# Fitting a nanobody to the C-terminal helix of a Mut7-C protein

Near the C-terminus of a bacterial Mut7-C RNAse domain-containing protein lies a helix in which alanines and leucines sit beside charged residues. Together with the acidic tail beyond it and some arginine-bearing loops nearby, it forms the surface covered by the nanobody designed here.

The target sequence: MGDETDSPRFFCDAMLGGLARWLRAAGYDALYEYGIDDGELVRRAAAEGRTILSCDGPLFERNVIRSGQVRSLYVPQQSAKHDQLAFVLRELKLPLRSSRCMACGGELAELPRHAVLGEAPPLAFRHCERFWRCARCGKLLWRGTHWQKITRRLAELALSAGED

The starting nanobody, 120 residues long: EVQVVESGGGLVQPGGSLRLSCAASGFPSTSEKPYMGWYRQAPGNQHERVAIIFGDGDTKYPDSVKGRFTISRDNAKNTGYLQMNSLKSEDTAVYYCAAVQIILSPDVYWGQGTQVTVSS

Backbone model:
Amino acid sequence: MGDETDSPRFFCDAMLGGLARWLRAAGYDALYEYGIDDGELVRRAAAEGRTILSCDGPLFERNVIRSGQVRSLYVPQQSAKHDQLAFVLRELKLPLRSSRCMACGGELAELPRHAVLGEAPPLAFRHCERFWRCARCGKLLWRGTHWQKITRRLAELALSAGED
Amino acid sequence: EVQVVESGGGLVQPGGSLRLSCAASGFPSTSEKPYMGWYRQAPGNQHERVAIIFGDGDTKYPDSVKGRFTISRDNAKNTGYLQMNSLKSEDTAVYYCAAVQIILSPDVYWGQGTQVTVSS
């Protein structure tokens, strides 16, 4: 499903850091910066071709957003962050994709276990079979127990999706 | 490569039982077991999810089948099962198994379906 041209990139406003993390888990390049002001958000989104995600109504009154020069989507307030993920995926008709770096949204490259010996924390190395390196921020990643809730939610979305 | 094949469908009288099997093959060996779900579609209806089993073994069911249907899996055989008890005519449908190993890919693999008919 999809190539680079079918994979939009996002910039989440200051209130949507949780959604940014969920979008990365769902396979999308989503930026978030704590404390970024609306003007800078719009400028950077325009420069990088990113779709703005925001729950801030006044942001959508800006001329460049109203005209469609900068793509955007209003994300309604929700009680749980994964509900916003489902909304975005449904509204934009986006499939789930292989997860990206949870820290920055960069692409992940898998590493063989021998290449991470000595870098990976001993417990992670002992209990995890697979490791990845983020091509953007350089972090070493693995699927520890904290991933159980993430993978469960992604599987629910995958098994609930589509016309089947 | 990856294949999902259902079996065990058939004709059964109301109140009877059936056990469906879902044989999944071609998934790479990893510590994450595939997530599996059972779905059904009666003529003219959309797919209805009737059971999910997660990698940790937790399960979910809609109210329409809760207490009557049980999903399980045999990890050694990469096979999932749907035990269907106290069957009703409303359970008549084509039943589909779906599987995904989300850590590797969000792609969902579907079987071809197996017919279950509940009729006197």

All structures and outcomes are computed predictions, not measurements. Each trial makes one edit to the parent, meaning the best design so far, and is judged against it. Residues are numbered sequentially along each chain, not by an antibody scheme.

## CDR2 and CDR1

The first trial is F54Y in the binder's CDR2, and predicted binding stays about where it was. The edit adds a hydroxyl to an aromatic ring. Neither version settles into a reliable position on the target, so there are no contacts to interpret. F54 stays.

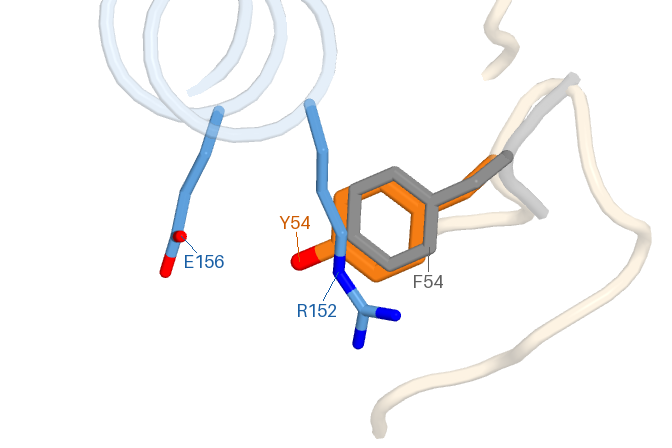
F54Y near target R152 and E156, with the old side chain in gray, the new one in orange and target residues in blue. In every panel, a dashed line is a polar contact in that particular model; the text goes by what most predictions agree on, which may be fewer bonds.

If the binder acquires D58Y, also in CDR2, the complex is expected to be less stable. A small acid gives way to a bulky, neutral ring, but with both placements uncertain, the structures cannot say why that hurts.

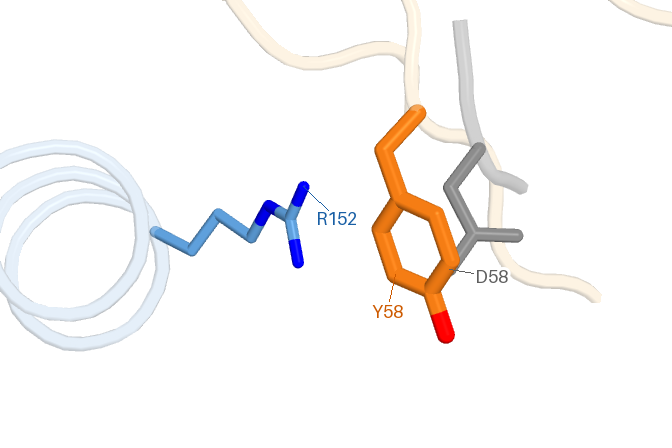
D58Y shown with target R152.

Y35D, in CDR1, makes predicted binding stronger. The nanobody now has a credible placement, with its D35 resting against A155 of the target helix. Alanine offers no charge for an acid to pair with, so the gain may come from removing a ring too bulky to let the helix approach. This design becomes the parent.

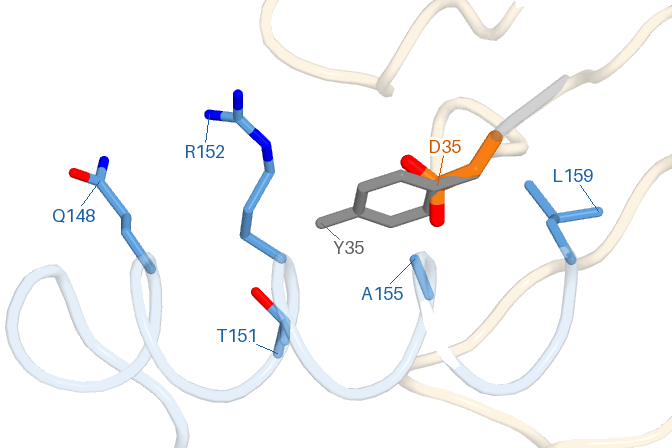
Y35D with target Q148, T151, R152, A155 and L159.

For the F54Q variant, the modelled interface binds far worse. In the parent, the binder's F54 lies across target R152, A155 and E156; with glutamine, no dependable arrangement emerges. The ring probably covers the alanine and the carbon stems of its charged neighbours in a way that a flexible, polar amide cannot.

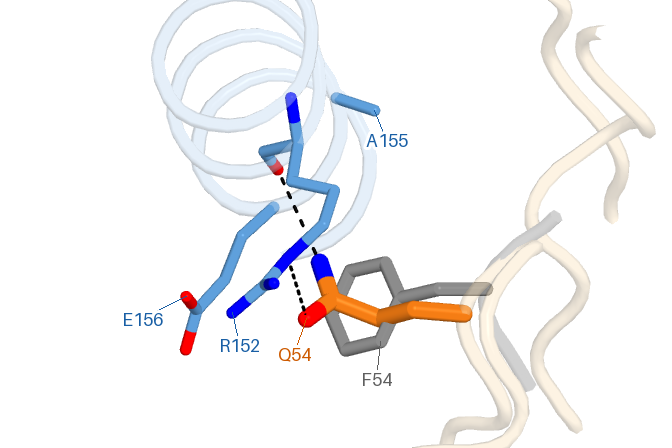
F54Q with target R152, A155 and E156.

## CDR3, the helix and the neighbouring loops

P106L, in CDR3, is expected to weaken the complex greatly. The binder's proline nestles against target loop residues L96 and R97, whereas the leucine variant cannot be placed with confidence. Leucine is nonpolar too, which suggests that proline's compact shape or its restraint on the backbone is what counts.

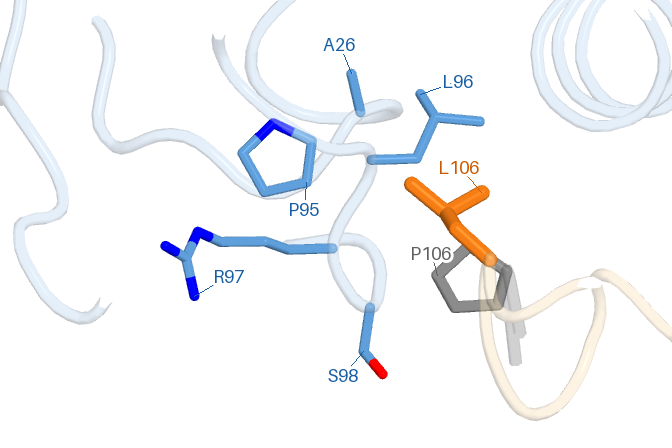
P106L laid onto the parent's pose, with target A26, P95, L96, R97 and S98.

The binder carrying P106D falls far short of the parent in predicted binding. An aspartate could in principle pair with target R97, but proline's contacts with L96 and R97 give way to no clear binding mode. With an oily and an acidic replacement both faring badly, the ring itself looks important.

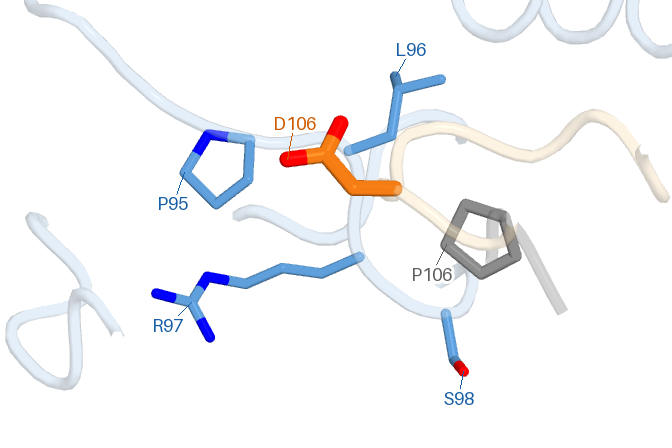
P106D laid onto the parent's pose, with target P95, L96, R97 and S98.

With V108W, further along CDR3, predicted binding drops sharply. The binder's valine touches A158 on the target helix, and the tryptophan variant loses its defined position. A close fit against an alanine probably leaves too little room for so large a side chain.

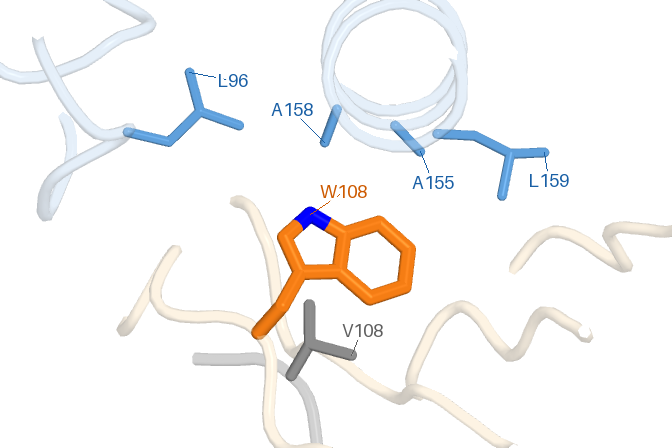
V108W with target L96, A155, A158 and L159.

Give the binder I103A, and the complex is predicted to be more stable. The isoleucine leans on target R143 and T151 while its backbone hydrogen-bonds to R143. Alanine gives up the side-chain contacts and keeps the hydrogen bond. The contacts alone do not explain the gain, though a smaller residue may let CDR3 settle more comfortably. The parent now carries Y35D and I103A.

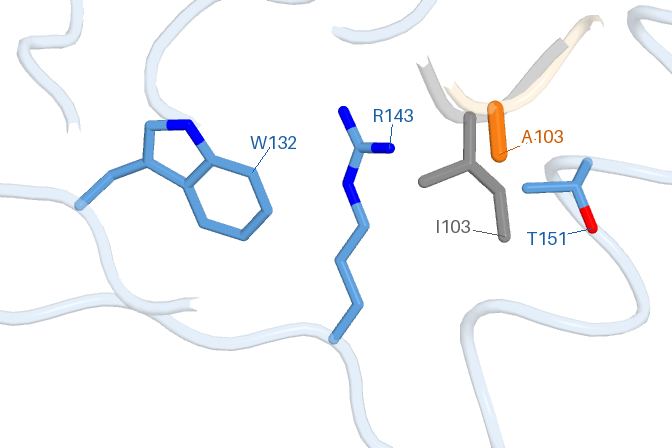
I103A with target W132, R143 and T151.

## CDR2 along the helix

D56I makes little difference to computed binding. The binder's D56 forms a salt bridge with target R152, which isoleucine only grazes. Elsewhere, binder L104 picks up a contact with target R130. That may offset the loss, or the bridge may simply contribute little. The parent keeps D56.

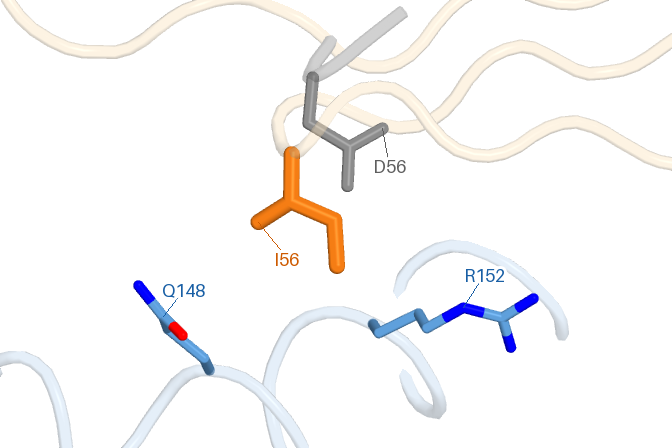
D56I with target Q148 and R152.

For the I52V variant, the interface is predicted to bind far better. Valine is one carbon smaller than isoleucine, and both sit against target L159. The new contacts appear in the binder's framework: Y39 meets target A161, and R49 hydrogen-bonds to the backbone of target L159. Trimming the side chain plausibly lets the end of the helix and the tail draw closer to the nanobody. I52V joins the parent.

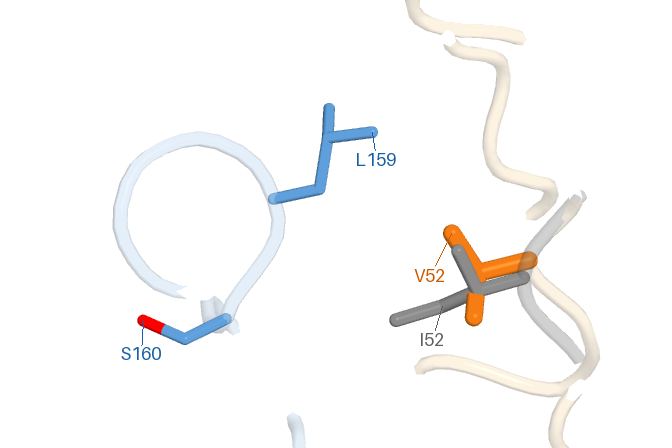
I52V with target L159 and S160.

## Nonpolar contacts on the helix face

I102M, in CDR3, is expected to weaken the complex. The binder's isoleucine fits against target T151, L154 and A155. Methionine keeps those partners and also reaches target L96, but the framework loses ground: binder Y39 leaves target A161, and binder R49 loses its hydrogen bonds to the backbone of target L159 and G162. The longer side chain may shift the nanobody enough to loosen its hold on the tail.

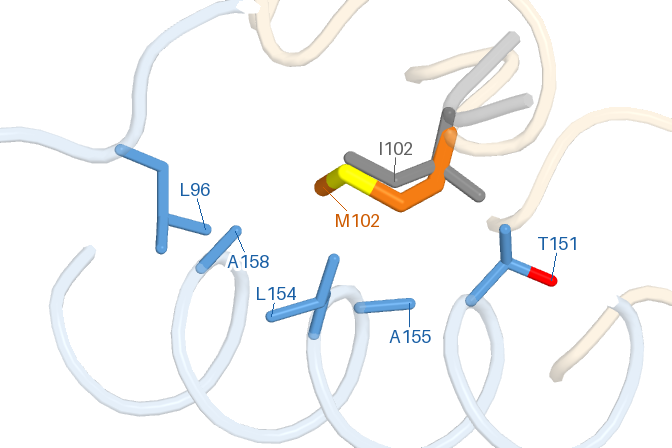
I102M with target L96, T151, L154, A155 and A158.

Carrying F54N in CDR2, the binder underperforms the parent in predicted binding. The ring's contacts with target R152, A155 and E156 disappear, and the nanobody docks differently, with N54 touching target Y34 and making a backbone hydrogen bond to it. As with glutamine, a polar amide seems unable to stand in for an aromatic ring on the helix.

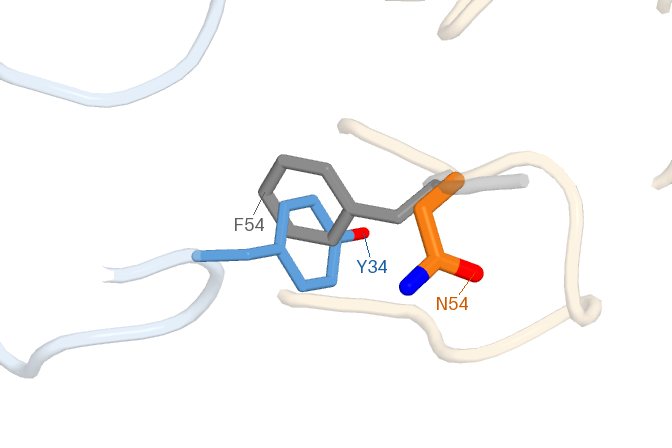
F54N near target Y34, with the parent laid onto the variant's pose.

With I102W, computed binding falls steeply. Where the binder's isoleucine tucks against target T151, L154 and A155, tryptophan leaves the complex without a trustworthy structure. Taken with the methionine result, this suggests a site sized for a compact, branched side chain, where extra hydrophobic reach does not help.

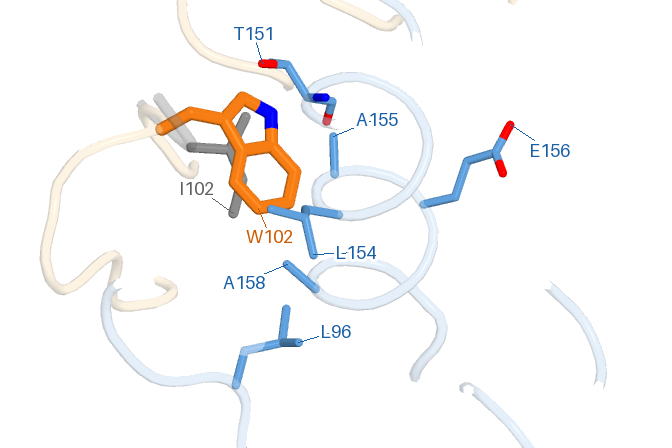
I102W laid onto the parent's pose, with target L96, T151, L154, A155, E156 and A158.

## Acidic side chains and the CDR3 backbone

If the binder takes on D58E, the modelled complex is about as stable as before. Both acids lie against target R152 and form a salt bridge with it, so the flexible arginine apparently accommodates the extra carbon. A preference for negative charge would also fit the earlier tyrosine result, although that trial has no reliable structure behind it. D58 stays.

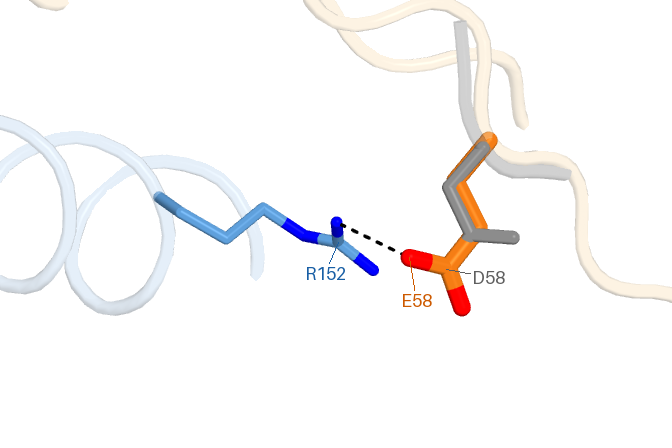
D58E shown with target R152.

D35E leaves predicted binding essentially unchanged. The binder's glutamate meets target A155 just as aspartate does. Both are smaller than the original tyrosine, which fits the idea of relieved crowding, though these variants do not separate size from charge. The parent keeps D35.

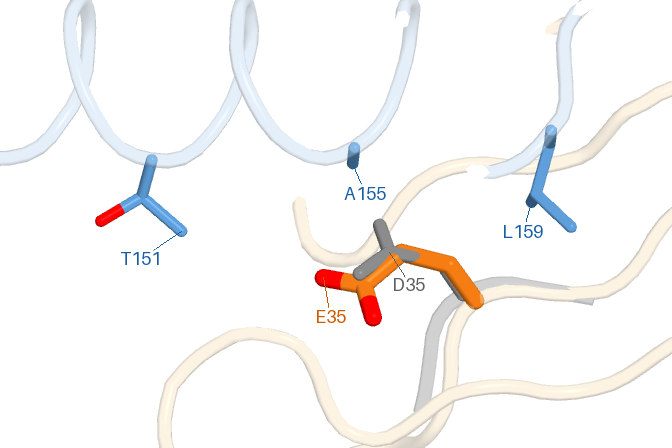
D35E with target T151, A155 and L159.

For the A103G variant, the interface is predicted to bind far worse. The binder's alanine holds target R143 through a backbone hydrogen bond that glycine could also make, yet the variant finds no convincing position. Glycine may leave CDR3 too floppy, while alanine restrains the backbone without isoleucine's bulk. A103 stays.

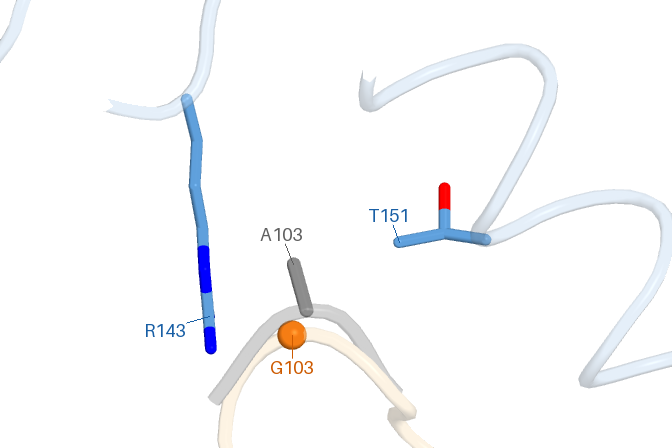
A103G with target R143 and T151.

## The whole interface

The best design carries Y35D, I52V and I103A. It is predicted to bind far better than the starting nanobody, though confidence in its modelled interface is only moderate.

Its sequence: EVQVVESGGGLVQPGGSLRLSCAASGFPSTSEKPDMGWYRQAPGNQHERVAVIFGDGDTKYPDSVKGRFTISRDNAKNTGYLQMNSLKSEDTAVYYCAAVQIALSPDVYWGQGTQVTVSS

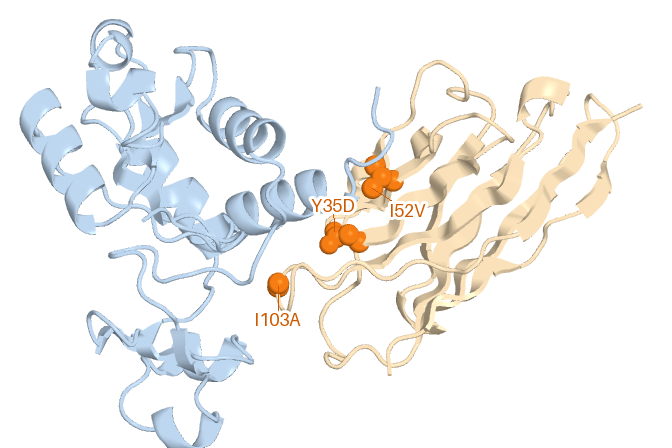
The final complex, with the target in pale blue, the binder in pale orange and the side chains changed by Y35D, I52V and I103A as orange spheres.

## What this target wants from a binder

The predictions favor closely sized nonpolar side chains along the target helix. That means an aromatic ring at binder position 54 over target R152, A155 and E156, isoleucine at 102 against target T151, L154 and A155, and valine at 108 against target A158. Beside the helix, they favor proline at binder position 106 against target L96 and R97.

At the end of the helix, valine is favored over isoleucine at binder position 52, where it shares target L159 with binder V100. The framework joins in here: binder Y39 and R49 hydrogen-bond to the target's backbone, and R49 forms a salt bridge with target E163. Elsewhere on the binder, either acid suits position 35, and alanine is the best residue tried at 103, whose backbone bonds to target R143.

The charged contacts tested look more forgiving. Either acid at binder position 58 pairs with target R152, and the bridge from binder D56 can go at little predicted cost. Binder S31 and K60 also make polar contacts, with target E129 and E156 respectively, but their worth is untested.

On the binder, the predictions argue against tyrosine at 35 or 58, polar amides at 54, longer or bulkier residues at 102 and 108, glycine at 103 and replacing the proline at 106. Overall, they favor compact side chains that appear to let the helix come close, together with a CDR3 likely to hold its shape.